User: An arginine on a loop stands out at this site, a positive charge alongside a group of aromatic side chains. The target is a DUF3828 domain-containing protein from Chryseolinea, possibly just one domain of it, and the binder is a nanobody.

Target sequence: MKTTVITFAALSLSLTAFVSNPMVTEKTITTATSEQMAERVVSALRESSAEHYASLFPTVSDFHAVMEESAEIYGSSLQDAQSEFERTYHANLLPAVKASFESLLERGKEKGIDWKSIRYVGIELTENTSERFGAVPVTIVFASGAKEYRIKMDRAMVLDGQWKVSQFLKLV

Starting nanobody: QVQLVESGGGLVQVGGSLRLSCVVSGSFFLLYDIGWYRQAPGKRREMVADIDRRGKAGYAGSVKGRFTISRDNAKKTSYLQMNNVKPEDTGVYYCRLEFFFDYWGQGTQVTVSS

Predicted starting complex, target first:
């Protein structure tokens, strides 16, 4: 995890500032809060869009920036390490992210979830020792018809003030 | 591609000290936070300590003040220094890289004898 500074307590204490007036200017909702991230995860599921879901993960550029924080240790090998990570990202990580999303959609269909009509209900943040300095386990609650469902990730992370999905989702 | 190898476990007397090591292969060590976990017989695996890539450490209450986690990023190694060990510290100790894919070592046994 984090690979980056997690300021979860401070961000969660922002009271999940929600833009309630869509007529406010083009400066719109970002994933500056965990609830905003969760709402975008639910939106990606509703759209059945693996691409939208993958966009919520850190990018190659995000990881390159994290590696640069340790430039002194990498030394002359920094660019090679960044290139190796980019290859691994595209060959392994990104395909795995998309495959896990498709698998989640299949499992939900088996449980009777009508993805196109789901709606966001809330986010639950659970206690564990990682809250002291690491990523925080996240549970996202959504509804399909009259039933509520939960999806969990073991870790979310904050990069440049944006909440990023950093684990595969599990339907509970 | 990524492998974690724990070492340094063994038999230690109550009140004694032991140092565990976790050597990690691969170029991406610096992207990971590192956690140490333990599992006693019949119990769930529990987190003992973790350390972020910049060296900021955290500890479970049961080991705080007795255990010290560290990492040597140049050697791709994390250490768990166990001091003043107690019988309840007996168990298999695992290191874990905490990232998209969670990677676990195979574990090293620590047995605290009186």
């Amino acid at each position: 995890m984090k690979t980056t500074v997690i300021t979860f307590a401070a961000l969660s204490l922002s009271l999940t500032a929600f833009v309630s007036n869509p007529m406010v200017t083009e400066k719109t909702i970002t994933t500056a809060t965990s609830e905003q991230m969760a709402e975008r995860v639910v939106s990606a599921l509703r759209e059945s869009s693996a691409e939208h879901y993958a966009s919520l993960f850190p990018t190659v550029s995000d990881f390159h920036a994290v590696m640069e924080e340790s430039a002194e240790i990498y030394g002359s090998s920094l660019q090679d390490a960044q290139s190796e990570f980019e290859r691994t990202y595209h060959a392994n990580l990104l395909p795995a992210v998309k495959a896990s999303f498709e698998s989640l959609l299949e499992r939900g269909k088996e449980k009777g979830i009508d993805w196109k009509s789901i709606r966001y209900v809330g986010i639950e943040l659970t206690e564990n020792t990682s809250e002291r300095f690491g990523a925080v386990p996240v549970t996202i609650v959504f509804a399909s018809g009259a039933k509520e469902y939960r999806i969990k990730m073991d870790r979310a992370m904050v990069l440049d003030g944006q909440w990023k999905v950093s684990q595969f989702l599990k339907l509970v | 591609q990524v492998q974690l190898v724990e070492s340094g476990g063994g038999l230690v007397q109550v009140g004694g000290s032991l140092r565990l090591s976790c050597v990690v292969s691969g170029s991406f060590f610096l992207l990971y936070d590192i956690g140490w976990y333990r599992q006693a017989p019949g119990k769930r695996r529990e987190m003992v300590a973790d350390i972020d890539r910049r060296g900021k450490a955290g500890y479970a209450g049961s080991v705080k003040g007795r255990f010290t986690i560290s990492r040597d990023n140049a050697k791709k190694t994390s250490y768990l220094q166990m001091n003043n060990v107690k019988p309840e510290d007996t168990g298999v100790y695992y290191c874990r890289l905490e990232f998209f894919f969670d990677y676990w070592g195979q574990g090293t046994q620590v047995t605290v004898s009186s």

How do they meet?

Reply: That arginine is the target's Arg132, which forms a salt bridge with the nanobody's Asp50. The nanobody's CDR1 loop lies against helical target residues, including Met67, Tyr74 and Phe85, while CDR3 reaches Phe63, Leu93 and Phe168. Numbering runs sequentially along each chain, without an antibody scheme. All structures and outcomes here are computed predictions, not measurements.

User: How does mutating the nanobody's Phe99 to Met, in CDR3, change binding?

Reply: It is predicted to bind about as well as the start, which stays the best design so far. Phe99 packs against the target's Phe63 and makes a backbone hydrogen bond to Gln167. Methionine gives up both and meets Met157 instead, so one hydrophobic contact may make up for another.

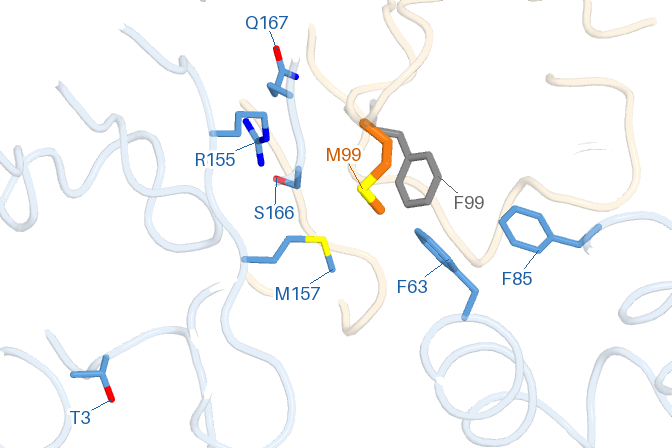
Phe99 to Met near the target's Phe63, Met157 and Gln167, with the old side chain gray, the new one orange and target residues blue. Only one of the repeated predictions is pictured each time, with dashes for its possible hydrogen bonds; some don't hold up in repeat predictions, and the text doesn't count them.

User: What is the effect of Glu98 to Ile, next door?

Reply: Positive, in the prediction, and the mutation is carried forward. Both residues rest against the target's Arg155, but isoleucine adds a backbone hydrogen bond to it. Elsewhere, the nanobody's Asp33 reaches Arg155, Phe99 reaches Phe85 and Phe100 reaches Val97. A nonpolar side chain may suit the hydrocarbon stem of the arginine and help the loop settle.

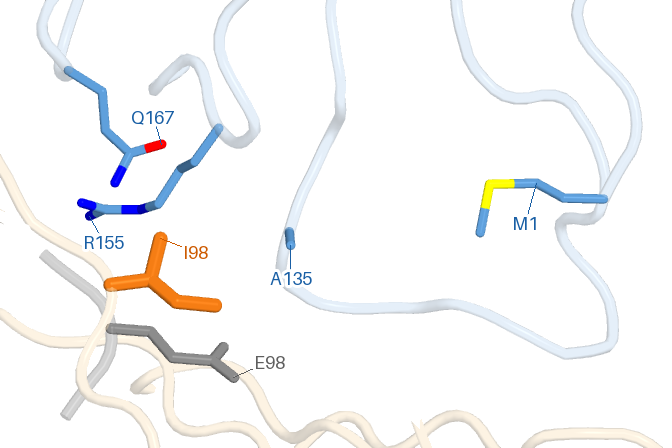
Glu98 to Ile beside the target's Arg155 and Gln167.

User: Is Phe100 to Val, also in CDR3, deleterious?

Reply: No, it is predicted to be neutral, and it is not kept. Valine holds on to the target's Phe57, Leu93, Ser166 and Phe168, but no longer reaches Pro58, Phe63, Tyr89 or Val97. The contacts alone don't explain why that costs so little.

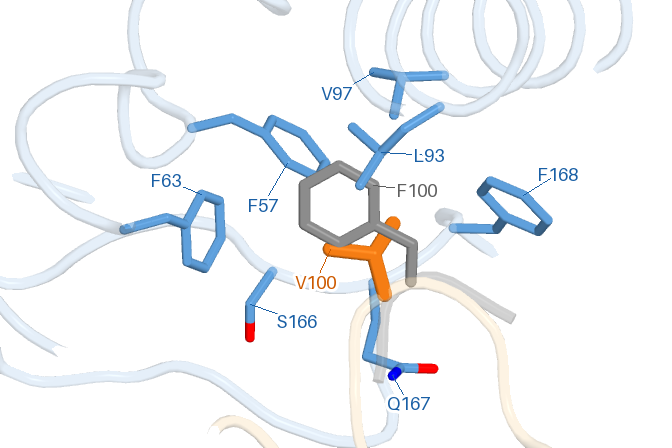
Phe100 to Val among the target's Phe57, Leu93 and Phe168.

User: What does Gly58 to Ile, in CDR2, do to affinity?

Reply: Predicted affinity rises sharply, making this the best design so far. Glycine only grazes the target's Glu131 and Arg132, and isoleucine only grazes Arg132, so direct contact hardly explains it. The nanobody gains backbone hydrogen bonds from Lys56 to Arg132 and from Phe100 to Phe168, while shedding some packing elsewhere. Replacing a flexible glycine may steady CDR2.

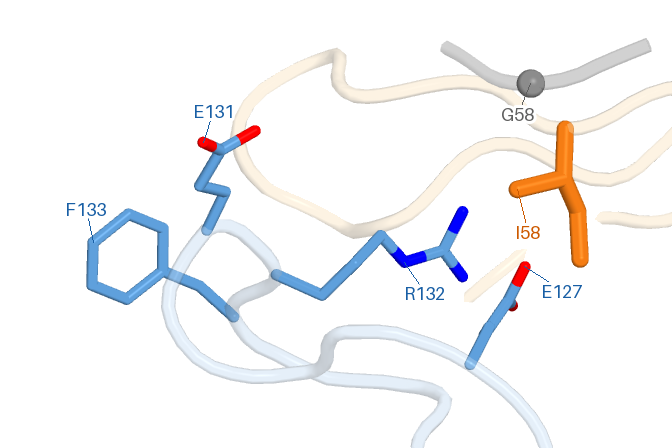
Gly58 to Ile near the target's Glu131, Arg132 and Phe133.

User: Which binds more tightly, the best design so far or a variant with both Phe99 to Gly and Phe100 to Val?

Reply: The best design so far, by a wide predicted margin, so the pair is dropped. Gly99 keeps the backbone bond to the target's Gln167 but loses the packing on Phe63, Phe85 and Leu93. Val100 covers less surface, and its backbone bond moves from Phe168 to Ser166. The nanobody's Asp50 and Lys56 also lose their bonds to Arg132. This step cannot divide the blame between the mutations.

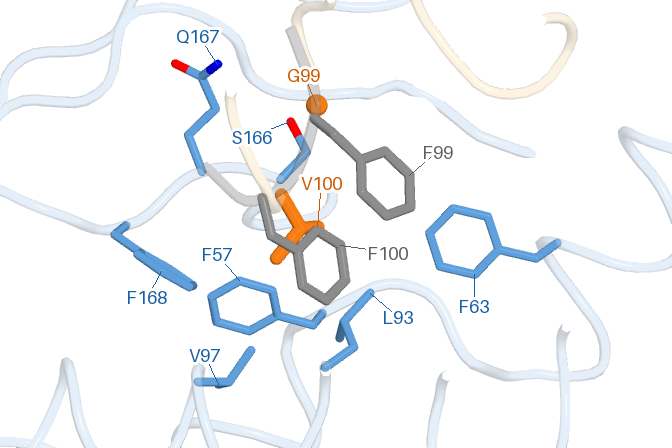
Phe99 to Gly and Phe100 to Val, with the target's Phe63, Leu93, Gln167 and Phe168.

User: How does Phe99 to Gly bind on its own?

Reply: Much more weakly than the best design so far, by prediction, so Phe99 stays. The backbone bond to the target's Gln167 survives, but the ring's packing is gone, and the neighboring Phe100 slips off Tyr89 and Val97. This mutation is enough for a large loss. Since methionine is tolerated in the starting design, the position probably needs hydrophobic bulk more than a ring.

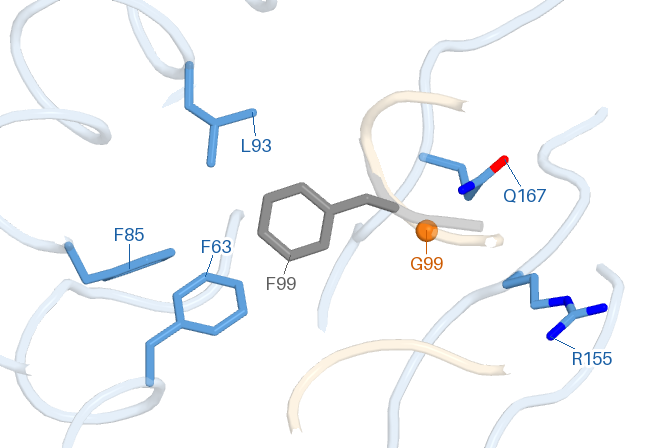
Phe99 to Gly opposite the target's Phe63, Phe85 and Leu93.

User: What is the effect of Arg53 to Tyr, in CDR2?

Reply: Strongly negative, as modelled, so Arg53 remains. Arginine lies against the target's Val66 and forms a salt bridge with Glu69. Tyrosine cannot supply that charge and meets Ile73 and Arg132 instead. The whole pose shifts: the nanobody's Phe29 moves onto Phe63, Met67 and Phe85, while Ser27 loses its hydrogen bonds. The salt bridge may help fix the nanobody's orientation.

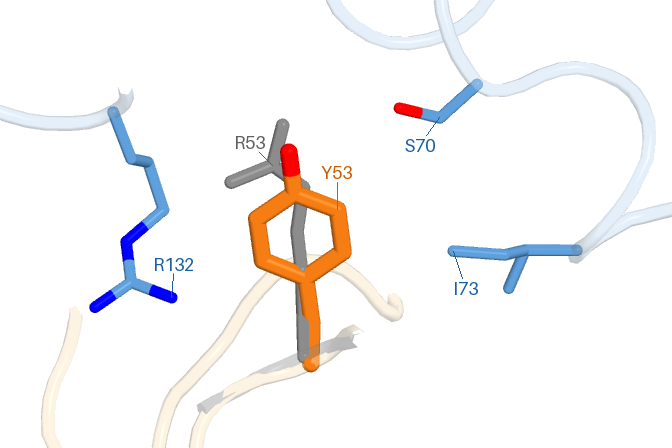
Arg53 to Tyr near the target's Ser70, Ile73 and Arg132, with the old binder laid onto the new pose.

User: Is it deleterious to combine Leu30 to Val, in CDR1, with Phe101 to Gln, in CDR3?

Reply: No, the pair is predicted to be advantageous, and both are carried forward. Val30 keeps leucine's contacts with the target's Ser70 and Tyr74, and trades Ile73 for Met67. Gln101 stays against Phe168 but leaves Leu93. The shorter valine may fit the helical surface better, though this step cannot credit either mutation alone.

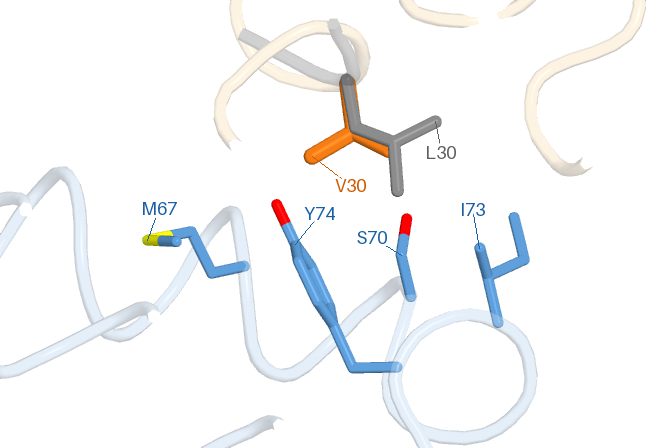
Leu30 to Val beside the target's Met67, Ser70, Ile73 and Tyr74.

User: How does affinity respond to Phe28 to Pro, in CDR1?

Reply: Computed affinity falls steeply, and the mutation is dropped. Phe28 spans the target's Met67, Glu84, Phe85 and Thr88, whereas proline reaches only Met67 and Phe85. The adjacent Ser27 also loses its hydrogen bonds to Tyr74 and Glu84. Proline probably fills too little space, and its constrained backbone may disturb the loop.

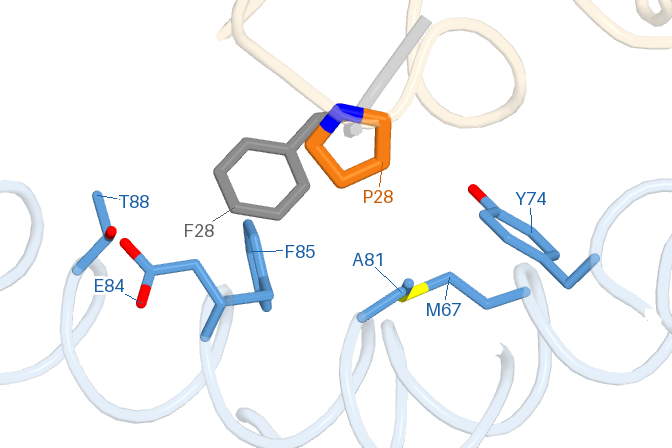
Phe28 to Pro among the target's Met67, Glu84, Phe85 and Thr88.

User: Which binds more tightly, Lys56 to Tyr in CDR2 or the best design so far?

Reply: Neither; they look equivalent in the prediction, and Lys56 stays. Tyrosine packs on the target's Glu131 and Arg132 as lysine does, without the backbone bond to Arg132. Neither that bond nor the positive charge seems essential when this packing remains.

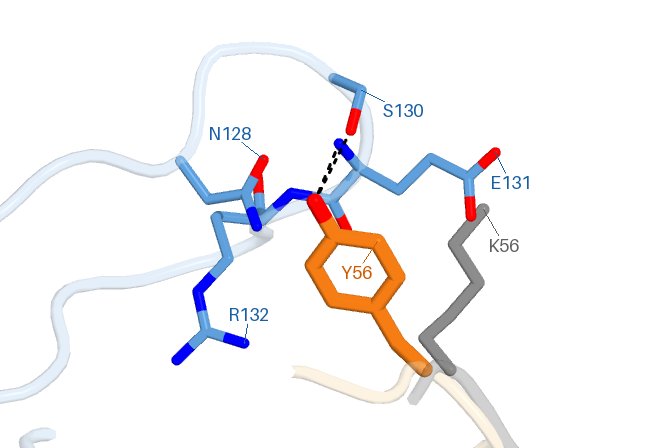
Lys56 to Tyr beside the target's Glu131 and Arg132.

User: How does the Phe28 to Asn variant bind?

Reply: It is expected to bind far more weakly than the best design so far, and it is set aside. Asparagine only brushes the target's Tyr74 and Phe85, and the nanobody's Ser27 loses its bond to Glu84. A new salt bridge from Asp33 to Arg132 does not compensate. Together with proline, this suggests that position 28 needs a large hydrophobic side chain.

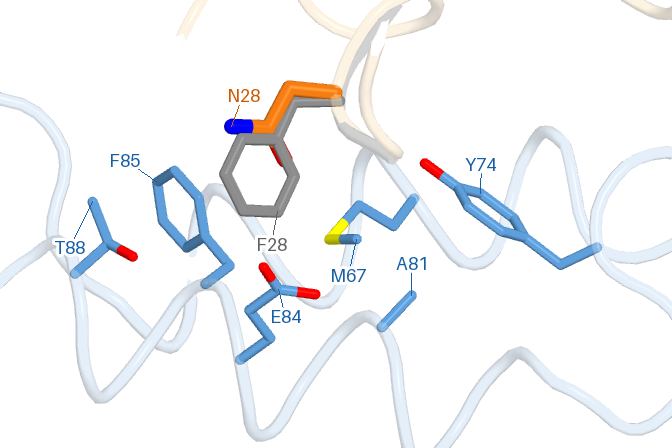
Phe28 to Asn near the target's Met67, Tyr74 and Phe85.

User: The effect of Ile58 to Val?

Reply: Neutral, as computed, so Ile58 is retained. In the best design so far, isoleucine packs on the target's Arg132, and valine does the same. The extra carbon appears to add little.

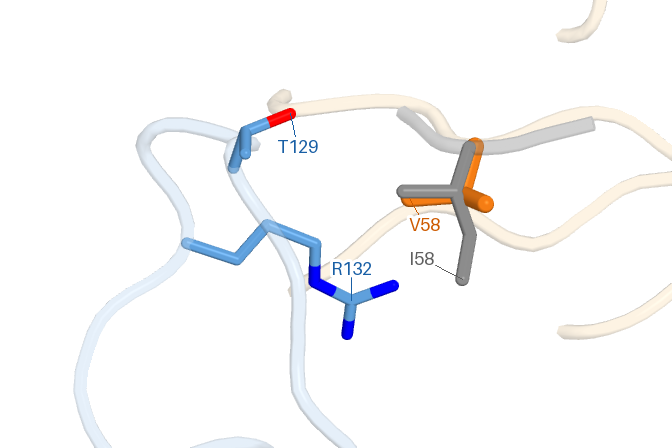
Ile58 to Val near the target's Thr129 and Arg132.

User: Is returning Val30 to Leu deleterious?

Reply: Yes, strongly so in the prediction, and Val30 stays. Leucine regains the target's Ile73 but loses Met67, keeping Ser70 and Tyr74. Because Gln101 is unchanged, this isolates position 30 and suggests that valine contributes to the earlier paired gain. Its compact, branched shape may be what lets it sit against Met67.

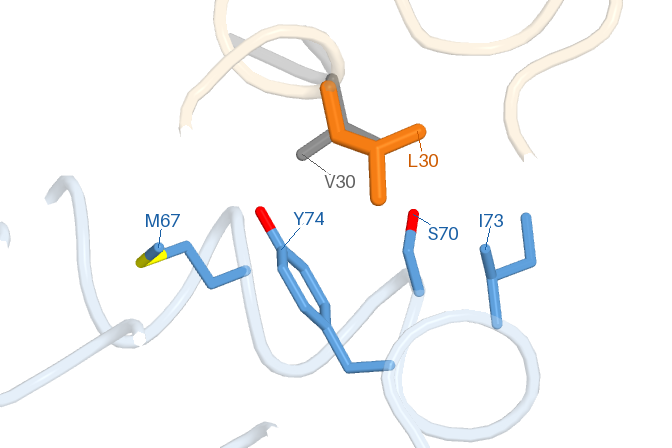
Val30 to Leu beside the target's Met67, Ser70, Ile73 and Tyr74.

User: What happens to affinity with Ile58 to Tyr?

Reply: There is no discernible effect on predicted affinity, so isoleucine remains. Tyrosine packs on the target's Arg132 and adds a hydrogen bond to its backbone, without a clear benefit. With isoleucine, valine and tyrosine performing alike, the gain here probably comes from replacing glycine, more than from any particular shape.

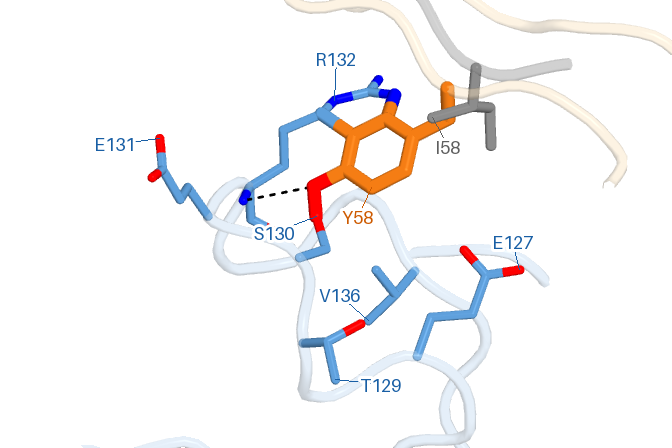
Ile58 to Tyr near the target's Glu131 and Arg132.

User: Which binds more tightly, the best design so far or a variant with Ser27 to Thr, in CDR1, and Lys56 to Thr?

Reply: The best design so far is predicted to, and neither mutation is kept. Ser27 hydrogen bonds to the target's Tyr74 and Glu84, while Thr27 makes no lasting contact. Thr56 still packs on Arg132, but loses the backbone bond to it and the contact with Glu131. The nanobody's Val30 also leaves Met67. Either mutation, or both, could be responsible.

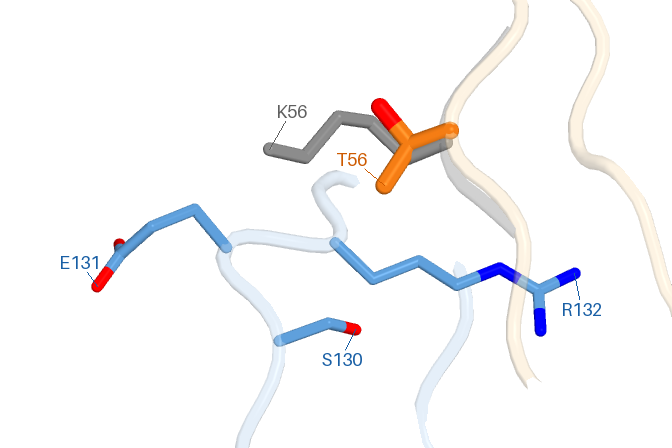
Lys56 to Thr beside the target's Ser130, Glu131 and Arg132.

User: How does Arg96 to Lys, at the base of CDR3, compare?

Reply: Its modelled binding matches the best design so far, which stays unchanged. Arg96 forms a salt bridge with the target's Asp154 but also sits near the positive Arg155. Lysine makes no persistent contact, so losing an attraction and a repulsion may roughly cancel.

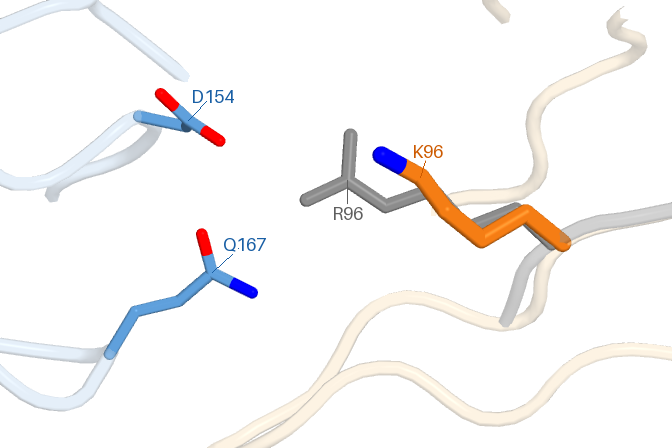
Arg96 to Lys near the target's Asp154 and Gln167.

User: And the effect of Ile98 to Gln?

Reply: Negative, by prediction, so Ile98 stays. Isoleucine packs on the target's Arg155, whereas glutamine only skims Asp154, Arg155 and Gln167. Both glutamate and glutamine fare worse than isoleucine, which suggests that nonpolar packing matters here, beyond simply removing a charge.

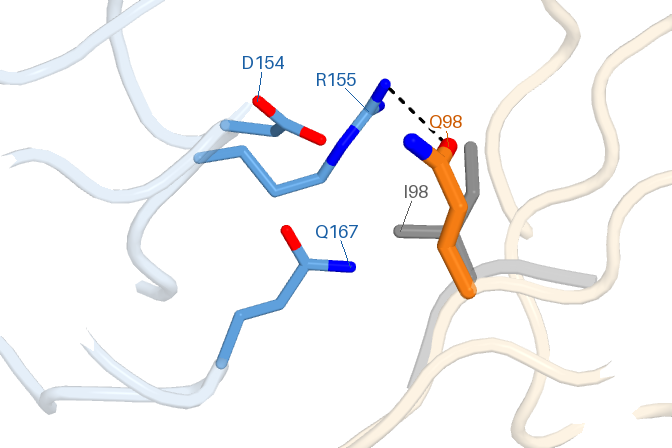
Ile98 to Gln beside the target's Asp154, Arg155 and Gln167.

User: Which design comes out best overall?

Reply: The one carrying Leu30 to Val, Gly58 to Ile, Glu98 to Ile and Phe101 to Gln. It is predicted to bind far better than the start, with a confidently modelled interface.

Final nanobody: QVQLVESGGGLVQVGGSLRLSCVVSGSFFVLYDIGWYRQAPGKRREMVADIDRRGKAIYAGSVKGRFTISRDNAKKTSYLQMNNVKPEDTGVYYCRLIFFQDYWGQGTQVTVSS

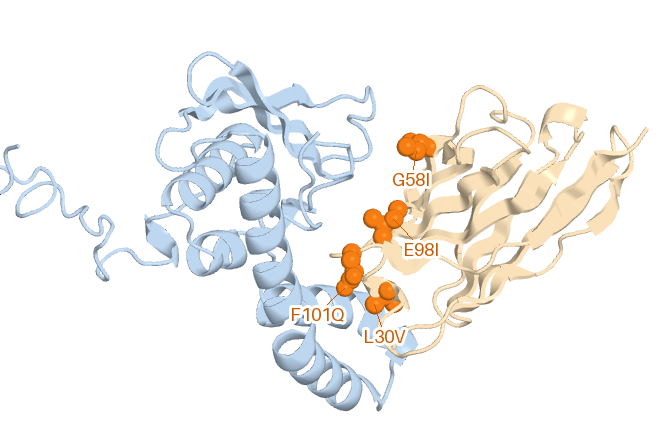
The whole final complex, with the target pale blue, the binder pale orange and the side chains that differ from the start as orange spheres.

User: What does this target want from a binder?

Reply: The predictions favor large hydrophobic side chains at binder positions 28 and 99, where phenylalanines cover the target's Met67, Phe85, Phe63 and Leu93. They prefer valine to leucine at 30, against Met67 and Tyr74, and nonpolar isoleucine at 98, against Arg155. Among the polar contacts, they favor keeping Arg53 opposite Glu69, and the best design also pairs its Asp33, Asp50 and Asp52 with the target's Arg132 or Arg155.

There is more freedom elsewhere. Position 58 accepts isoleucine, valine or tyrosine, 56 accepts tyrosine, 96 accepts lysine, and 100 tolerates valine in a design that keeps Phe99. Gln101 is carried along without being tested alone.

The predictions argue against glycine at 58 or 99, proline or asparagine at 28, glutamate or glutamine at 98, tyrosine at 53, and threonines at 27 and 56 together.